Interface mutations in a minibinder designed against a thermonuclease family protein

The target is a thermonuclease family protein from Alphaproteobacteria.

Target sequence: MDGDTLATAGGRLRIHGIDAPESDQTCRRGGQAYACGEAARRALAALPGNGRLTCEALDTDRYGRRVVRCRNAGGLDIGRELVRQGWAVAFARYAEDYAAEANEARAARRGLWDGSFENPADWRARHRP

Starting binder sequence: EEYEFSPETDASNIIGALEDVLPFVEEPMEDLSRVIFTIDYFELEDGESIAFVSIYDIDDDDTLYFIVLADSDGNRTVYQVDEETYEALLAEQ

All structures and effects on binding described here are computational predictions, not measurements.

1. The F37L+I39Q substitutions reduce predicted affinity for the target. In the parent sequence, both residues lie on the binder's first strand and form backbone hydrogen bonds to a target strand, with F37 resting on target C55 and A57, and I39 on target L53. The mutant cannot be placed reliably, possibly because polar glutamine suits the L53 surface poorly.

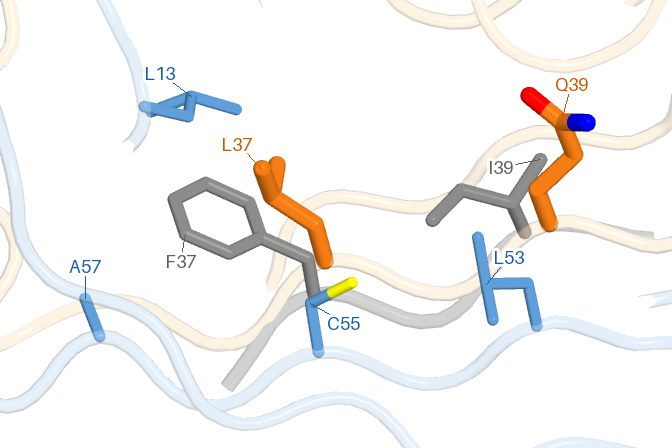
F37L+I39Q near target L13, L53, C55 and A57, with old side chains gray, new ones orange and target residues blue. The close-ups each come from a single predicted structure, whose polar contacts are dashed; the text goes by what most predictions agree on, which may be fewer bonds.

2. T9S+I14F+F37V, compared with the parent sequence, is predicted to reduce affinity. On the binder's first helix, T9 only grazes target A45, whereas I14 lies against target P48 and L53. Enlarging I14 while shrinking F37 may upset the hydrophobic fit, but no dependable pose emerges to show this.

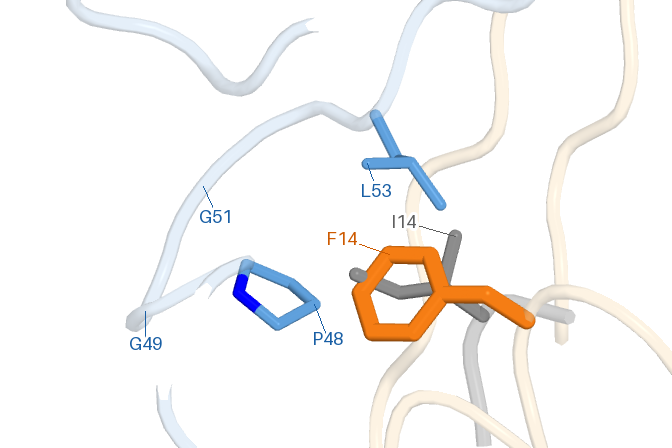
I14F near target P48, G49, G51 and L53.

3. Mutant E19S+S33L; predicted target binding is roughly preserved. Helix residue E19 contacts target R12 and L13 and hydrogen-bonds to their backbone, whereas the shorter serine scarcely reaches this region. Binder loop position 33 stays peripheral, and binder I15 loses target L6. The contacts do not explain why these losses are tolerated. The parent sequence is retained.

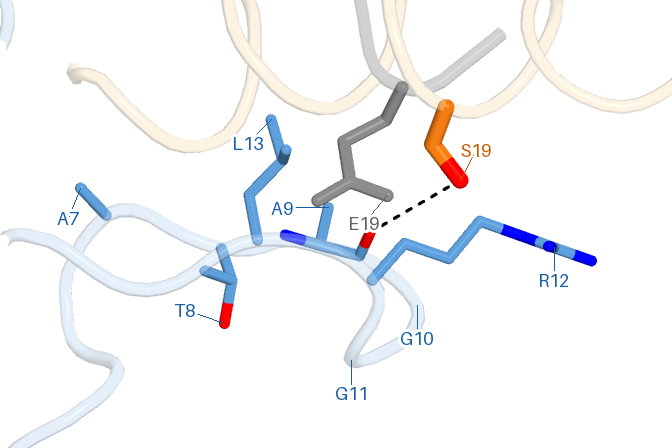
E19S beside target residues A7 to L13.

4. The E8M+I39K substitutions lower modelled affinity and leave the binding mode uncertain. Binder helix residue E8 has only marginal contact with target A45 to lose. The likelier cause is lysine at position 39, which would bring a charge to the nonpolar side chain of target L53.

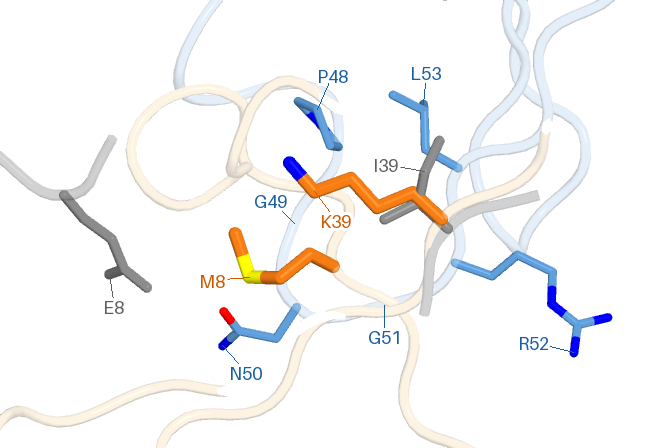
I39K+E8M laid onto the parent pose, near target P48 to L53.

5. E19S+F37L is predicted to weaken binding relative to the parent sequence, with no credible pose. E19S was tolerated alongside S33L, so the difference may be that this mutant gives up both the glutamate's hydrogen bonds and the aromatic cover over target C55 and A57.

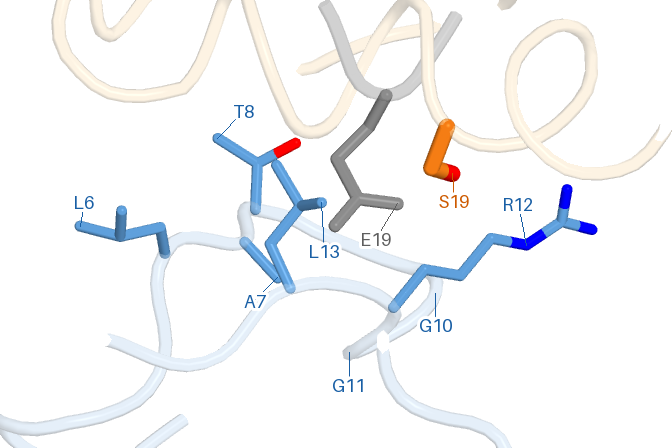
E19S laid onto the parent pose, near target L6, T8, R12 and L13.

6. Mutant P23N+D40E+E43L; computed binding is essentially unchanged. Binder P23 and E43 lose only glancing contacts with target R12 and N50, respectively. On the first strand, E40 still lies against target R52 but lacks the salt bridge made by D40, suggesting that this ion pair is dispensable here. The mutations are not kept.

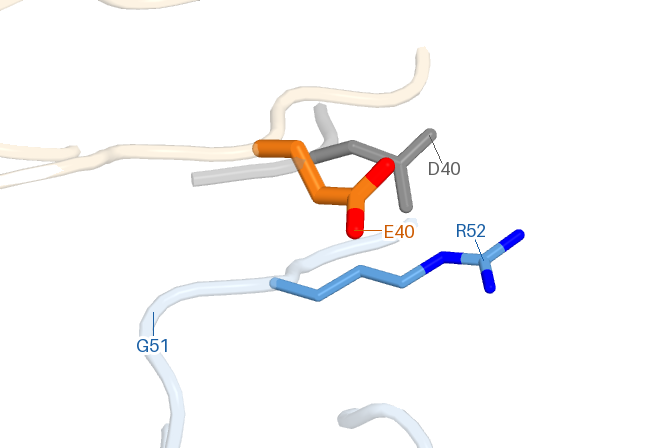
D40E near target G51 and R52.

7. The E8D+F37R substitutions diminish predicted affinity, and the mutant has no well-defined placement. E8D merely shortens a side chain at the interface rim. F37R replaces the ring over target C55 and A57 with a charged group, probably a poor match for that nonpolar patch.

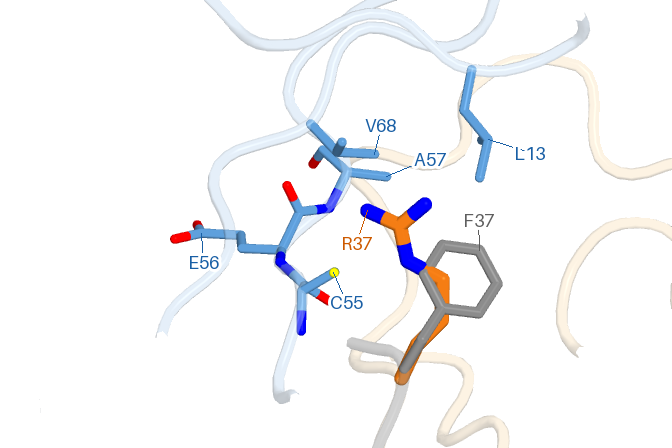
F37R laid onto the parent pose, near target L13, C55, A57 and V68.

8. D10E+E19K, relative to the parent sequence, is expected to reduce affinity. Binder helix residue D10 only skims target A45, G49 and N50. Lysine at position 19 cannot accept backbone hydrogen bonds as glutamate does and, unlike serine, may repel target R12. No reliable pose is available to check this.

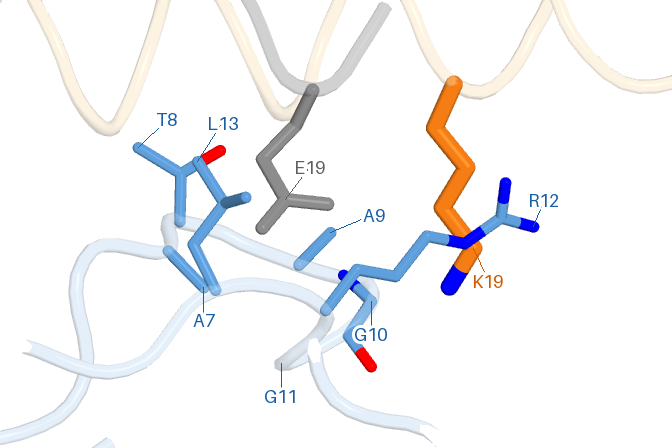
E19K laid onto the parent pose, beside target A7 to L13.

9. Mutant I39V+L69D; predicted target binding is enhanced. V39 keeps the backbone hydrogen bond to target L53 but gives up side-chain packing there. Position 69, on the binder's third strand, makes no persistent target contact before or after. The pose shifts, with binder E19 gaining target G10 and binder I15 losing target L6. The smaller valine may let the binder settle differently, although neither mutation is isolated. This mutant becomes the parent sequence.

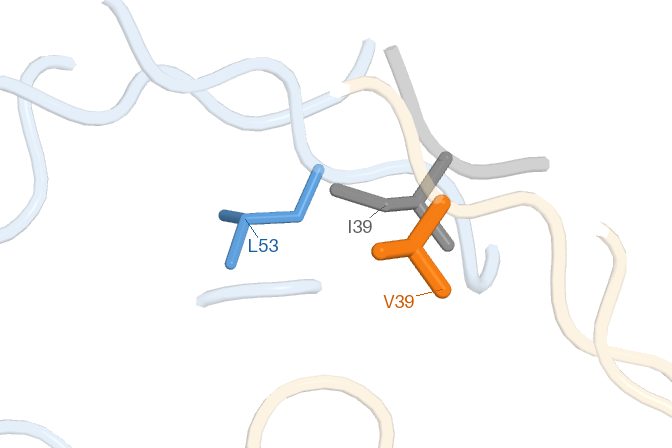
I39V beside target L53.

10. The A11F+I15M substitutions enhance predicted affinity. In the parent sequence, helix residue A11 has no lasting target contact, whereas F11 reaches a hydrophobic cluster of target I15, L44, P48, L53 and I78. Binder position 15 moves from target L44 to T8, C55 and C70. As the pose shifts again, binder E19 gains hydrogen bonds to target T8 and the G10 backbone. Greater nonpolar burial plausibly contributes, and both mutations are carried forward.

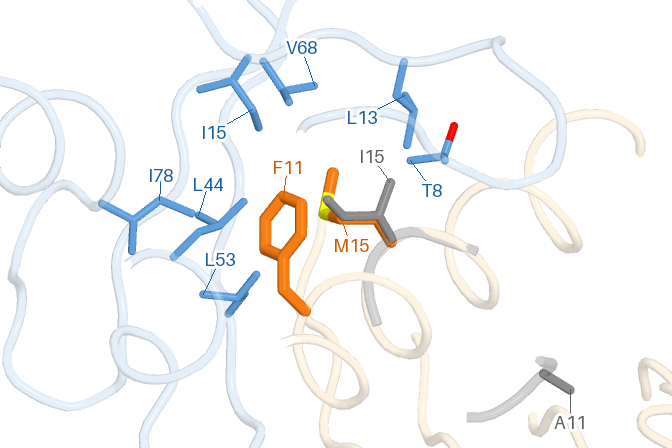
A11F+I15M with the old binder laid onto the new pose, near target T8, L13, I15, L44, L53 and I78.

11. T38I+V39F, compared with the parent sequence, is predicted to reduce affinity sharply. Locally, contact increases: I38 rests on target R52, and F39 on target L53 and C55. However, binder I14 loses target G51, binder L22 loses target L13, and binder Y41 loses its backbone hydrogen bond to target G51. The bulky ring may wedge the surfaces apart.

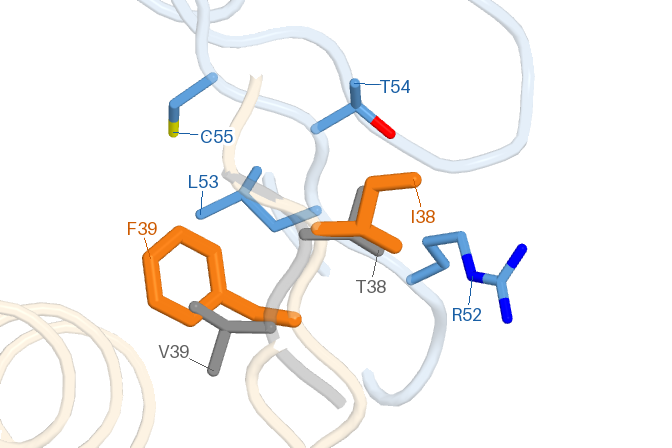
V39F+T38I beside target R52, L53, T54 and C55.

12. Mutant L18M+R34K; modelled binding is about the same. Helix residue M18 keeps the leucine's contact with target L13 and adds C55, while binder loop position 34 still just brushes target A57. Binder P7 gains target A46, but binder F37 loses target A57. These small changes appear to balance, and the parent sequence stands.

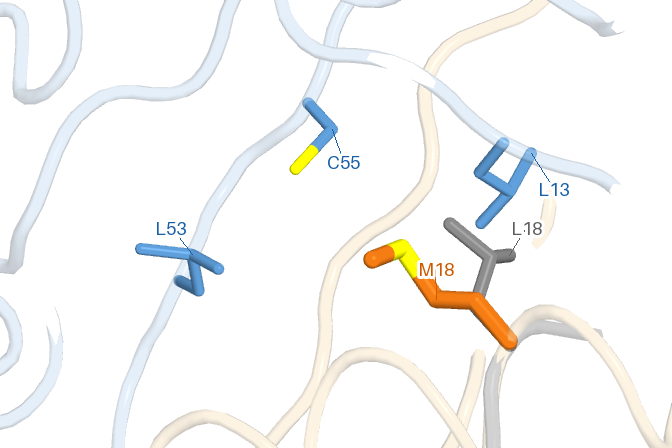
L18M near target L13, L53 and C55.

13. The F11N+F37K+T38Y substitutions greatly reduce predicted affinity, leaving no trustworthy pose. Binder T38 has little target contact, but the other two mutations put polar or charged groups in place of rings that cover the target's L44 cluster and its C55 and A57 patch. Losing both hydrophobic contacts is the probable cause.

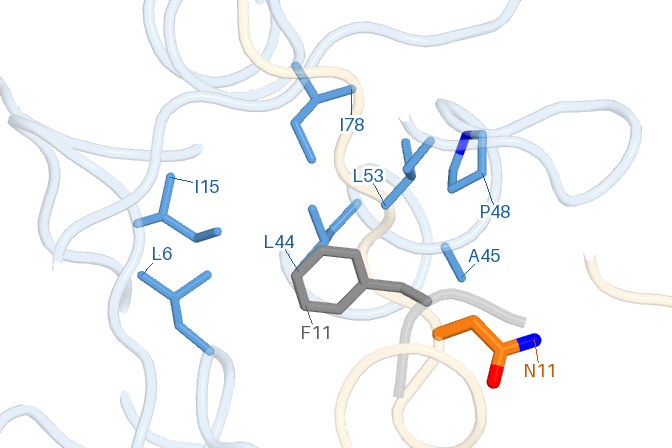
F11N laid onto the parent pose, near target L44, P48, L53 and I78.

14. L22M+P23D+F37L is predicted to enhance affinity greatly over the parent sequence. M22 retains target L13 and extends to R66. D23 forms a salt bridge with target R12, where proline had no stable contact, and removing proline may also regularize the helix. L37 keeps only its backbone bond to target C55. Binder F11 loses target I15, binder I14 loses target P48, and binder Y41 loses its bond to target G51. F37L also appeared in mutants 1 and 5, so its effect may depend on context, or its partners may supply the gain. All three mutations enter the parent sequence.

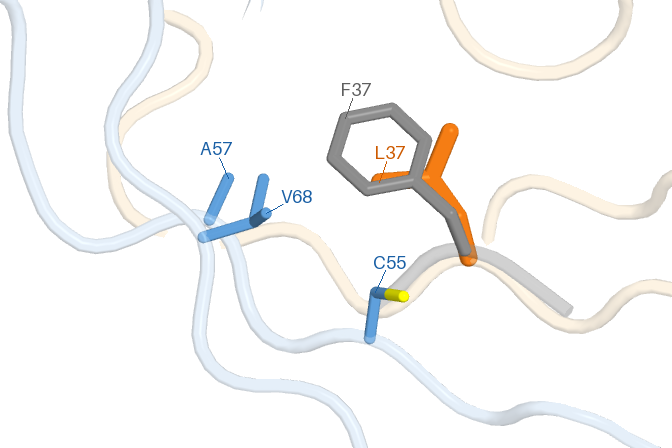
F37L near target C55, A57 and V68.

15. Mutant E8P+V39I; predicted target binding is diminished. Binder E8 by now lies against target R42 and A45, and proline keeps only A45. I39 regains packing on target L53, and the bond between binder Y41 and target G51 returns, but binder P7 loses target A45 and binder T38 loses target R52. The result fits a preference for valine, though removing an acid beside target R42 could also account for it.

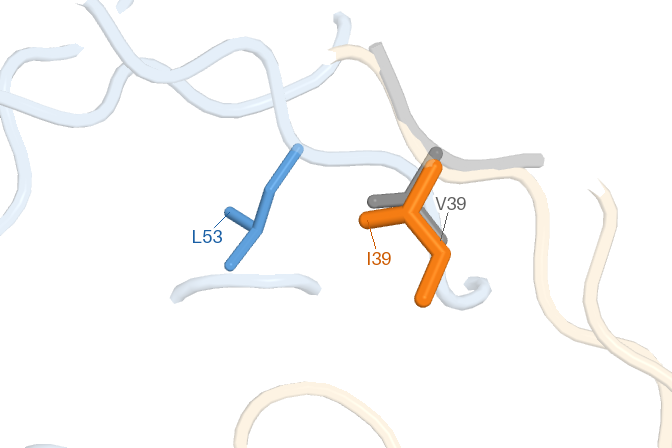
V39I beside target L53.

16. The E8Y+L37W substitutions reduce computed affinity. Y8 loses target R42 and hardly touches A45. W37 covers target C55, A57 and V68, and the binder's helix gains contacts with target L13, I15 and P48, although binder F11 itself leaves P48. The added packing does not yield a net benefit, perhaps because E8 is again lost.

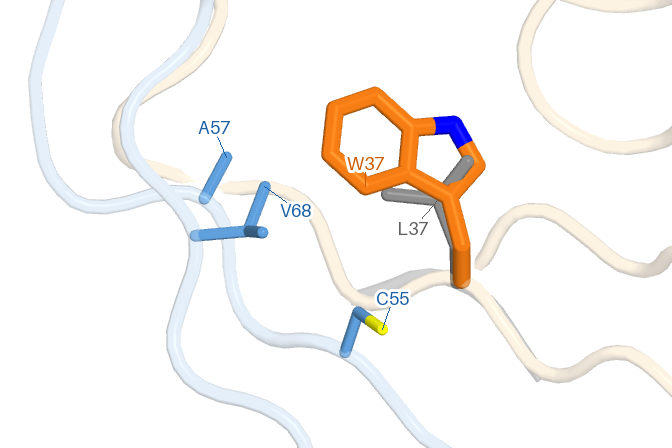
L37W near target C55, A57 and V68.

17. S6G+S33F+D40N, compared with the parent sequence, is predicted to reduce affinity. Binder loop residues G6 and F33 only graze the target, and neutral N40 contacts target R52 without a salt bridge. Binder F11 trades target A45 and P48 for L53 and I78, binder P7 loses target A45, and binder L32 gains a backbone hydrogen bond to target R66. Since D40E lost the same salt bridge without evident cost, the missing charge or the rearranged helix contacts may matter more.

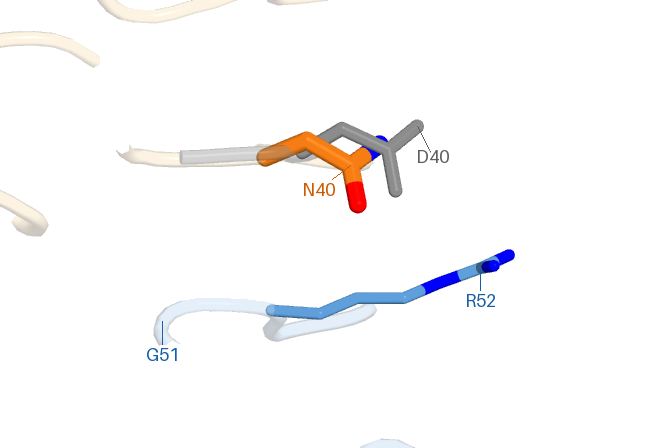
D40N near target G51 and R52.

The best design is mutant 14, which carries A11F+I15M+L22M+P23D+F37L+I39V+L69D. Its interface is confidently modelled, and it is predicted to bind far better than the starting design.

Final binder sequence: EEYEFSPETDFSNIMGALEDVMDFVEEPMEDLSRVILTVDYFELEDGESIAFVSIYDIDDDDTLYFIVDADSDGNRTVYQVDEETYEALLAEQ

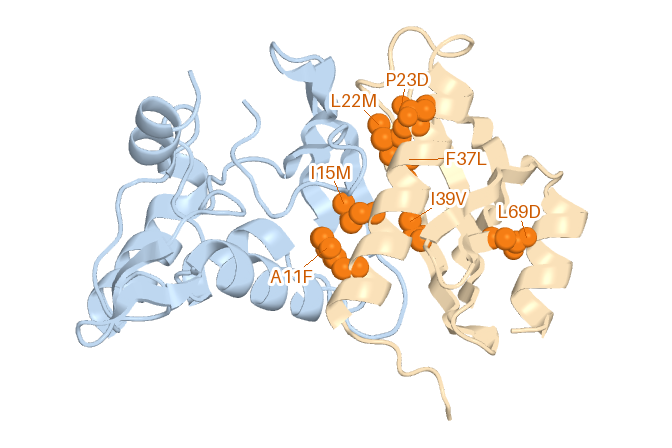
The final complex, with the target pale blue, the binder pale orange and side chains that differ from the start as orange spheres.

The predictions favor a binder that pairs a strand with the target and lays a helix alongside it. Binder V35, L37 and V39 bond to the backbone of target A57, C55 and L53, respectively. Valine appears to suit position 39, and leucine or phenylalanine position 37, depending on context. On the helix, the favored arrangement is an aromatic residue at 11 against target L44, A45 and P48, with flexible nonpolar residues at 15, 18 and 22 covering target T8, L13 and C55. Acidic binder residues line the edges: E19 hydrogen-bonds to the target's T8 to R12 loop, E8 lies against target R42, and D23, E26 and D40 pair with target R12, R66 and R52, respectively.

Because the mutations were made in groups, individual contributions remain inferences. With that caveat, the predictions disfavor polar or charged residues at binder positions 11, 37 and 39, lysine at 19, loss of the acid at 8 or 40, and extra bulk on the paired strand, such as phenylalanine at 39 or tryptophan at 37, even where it adds local contacts.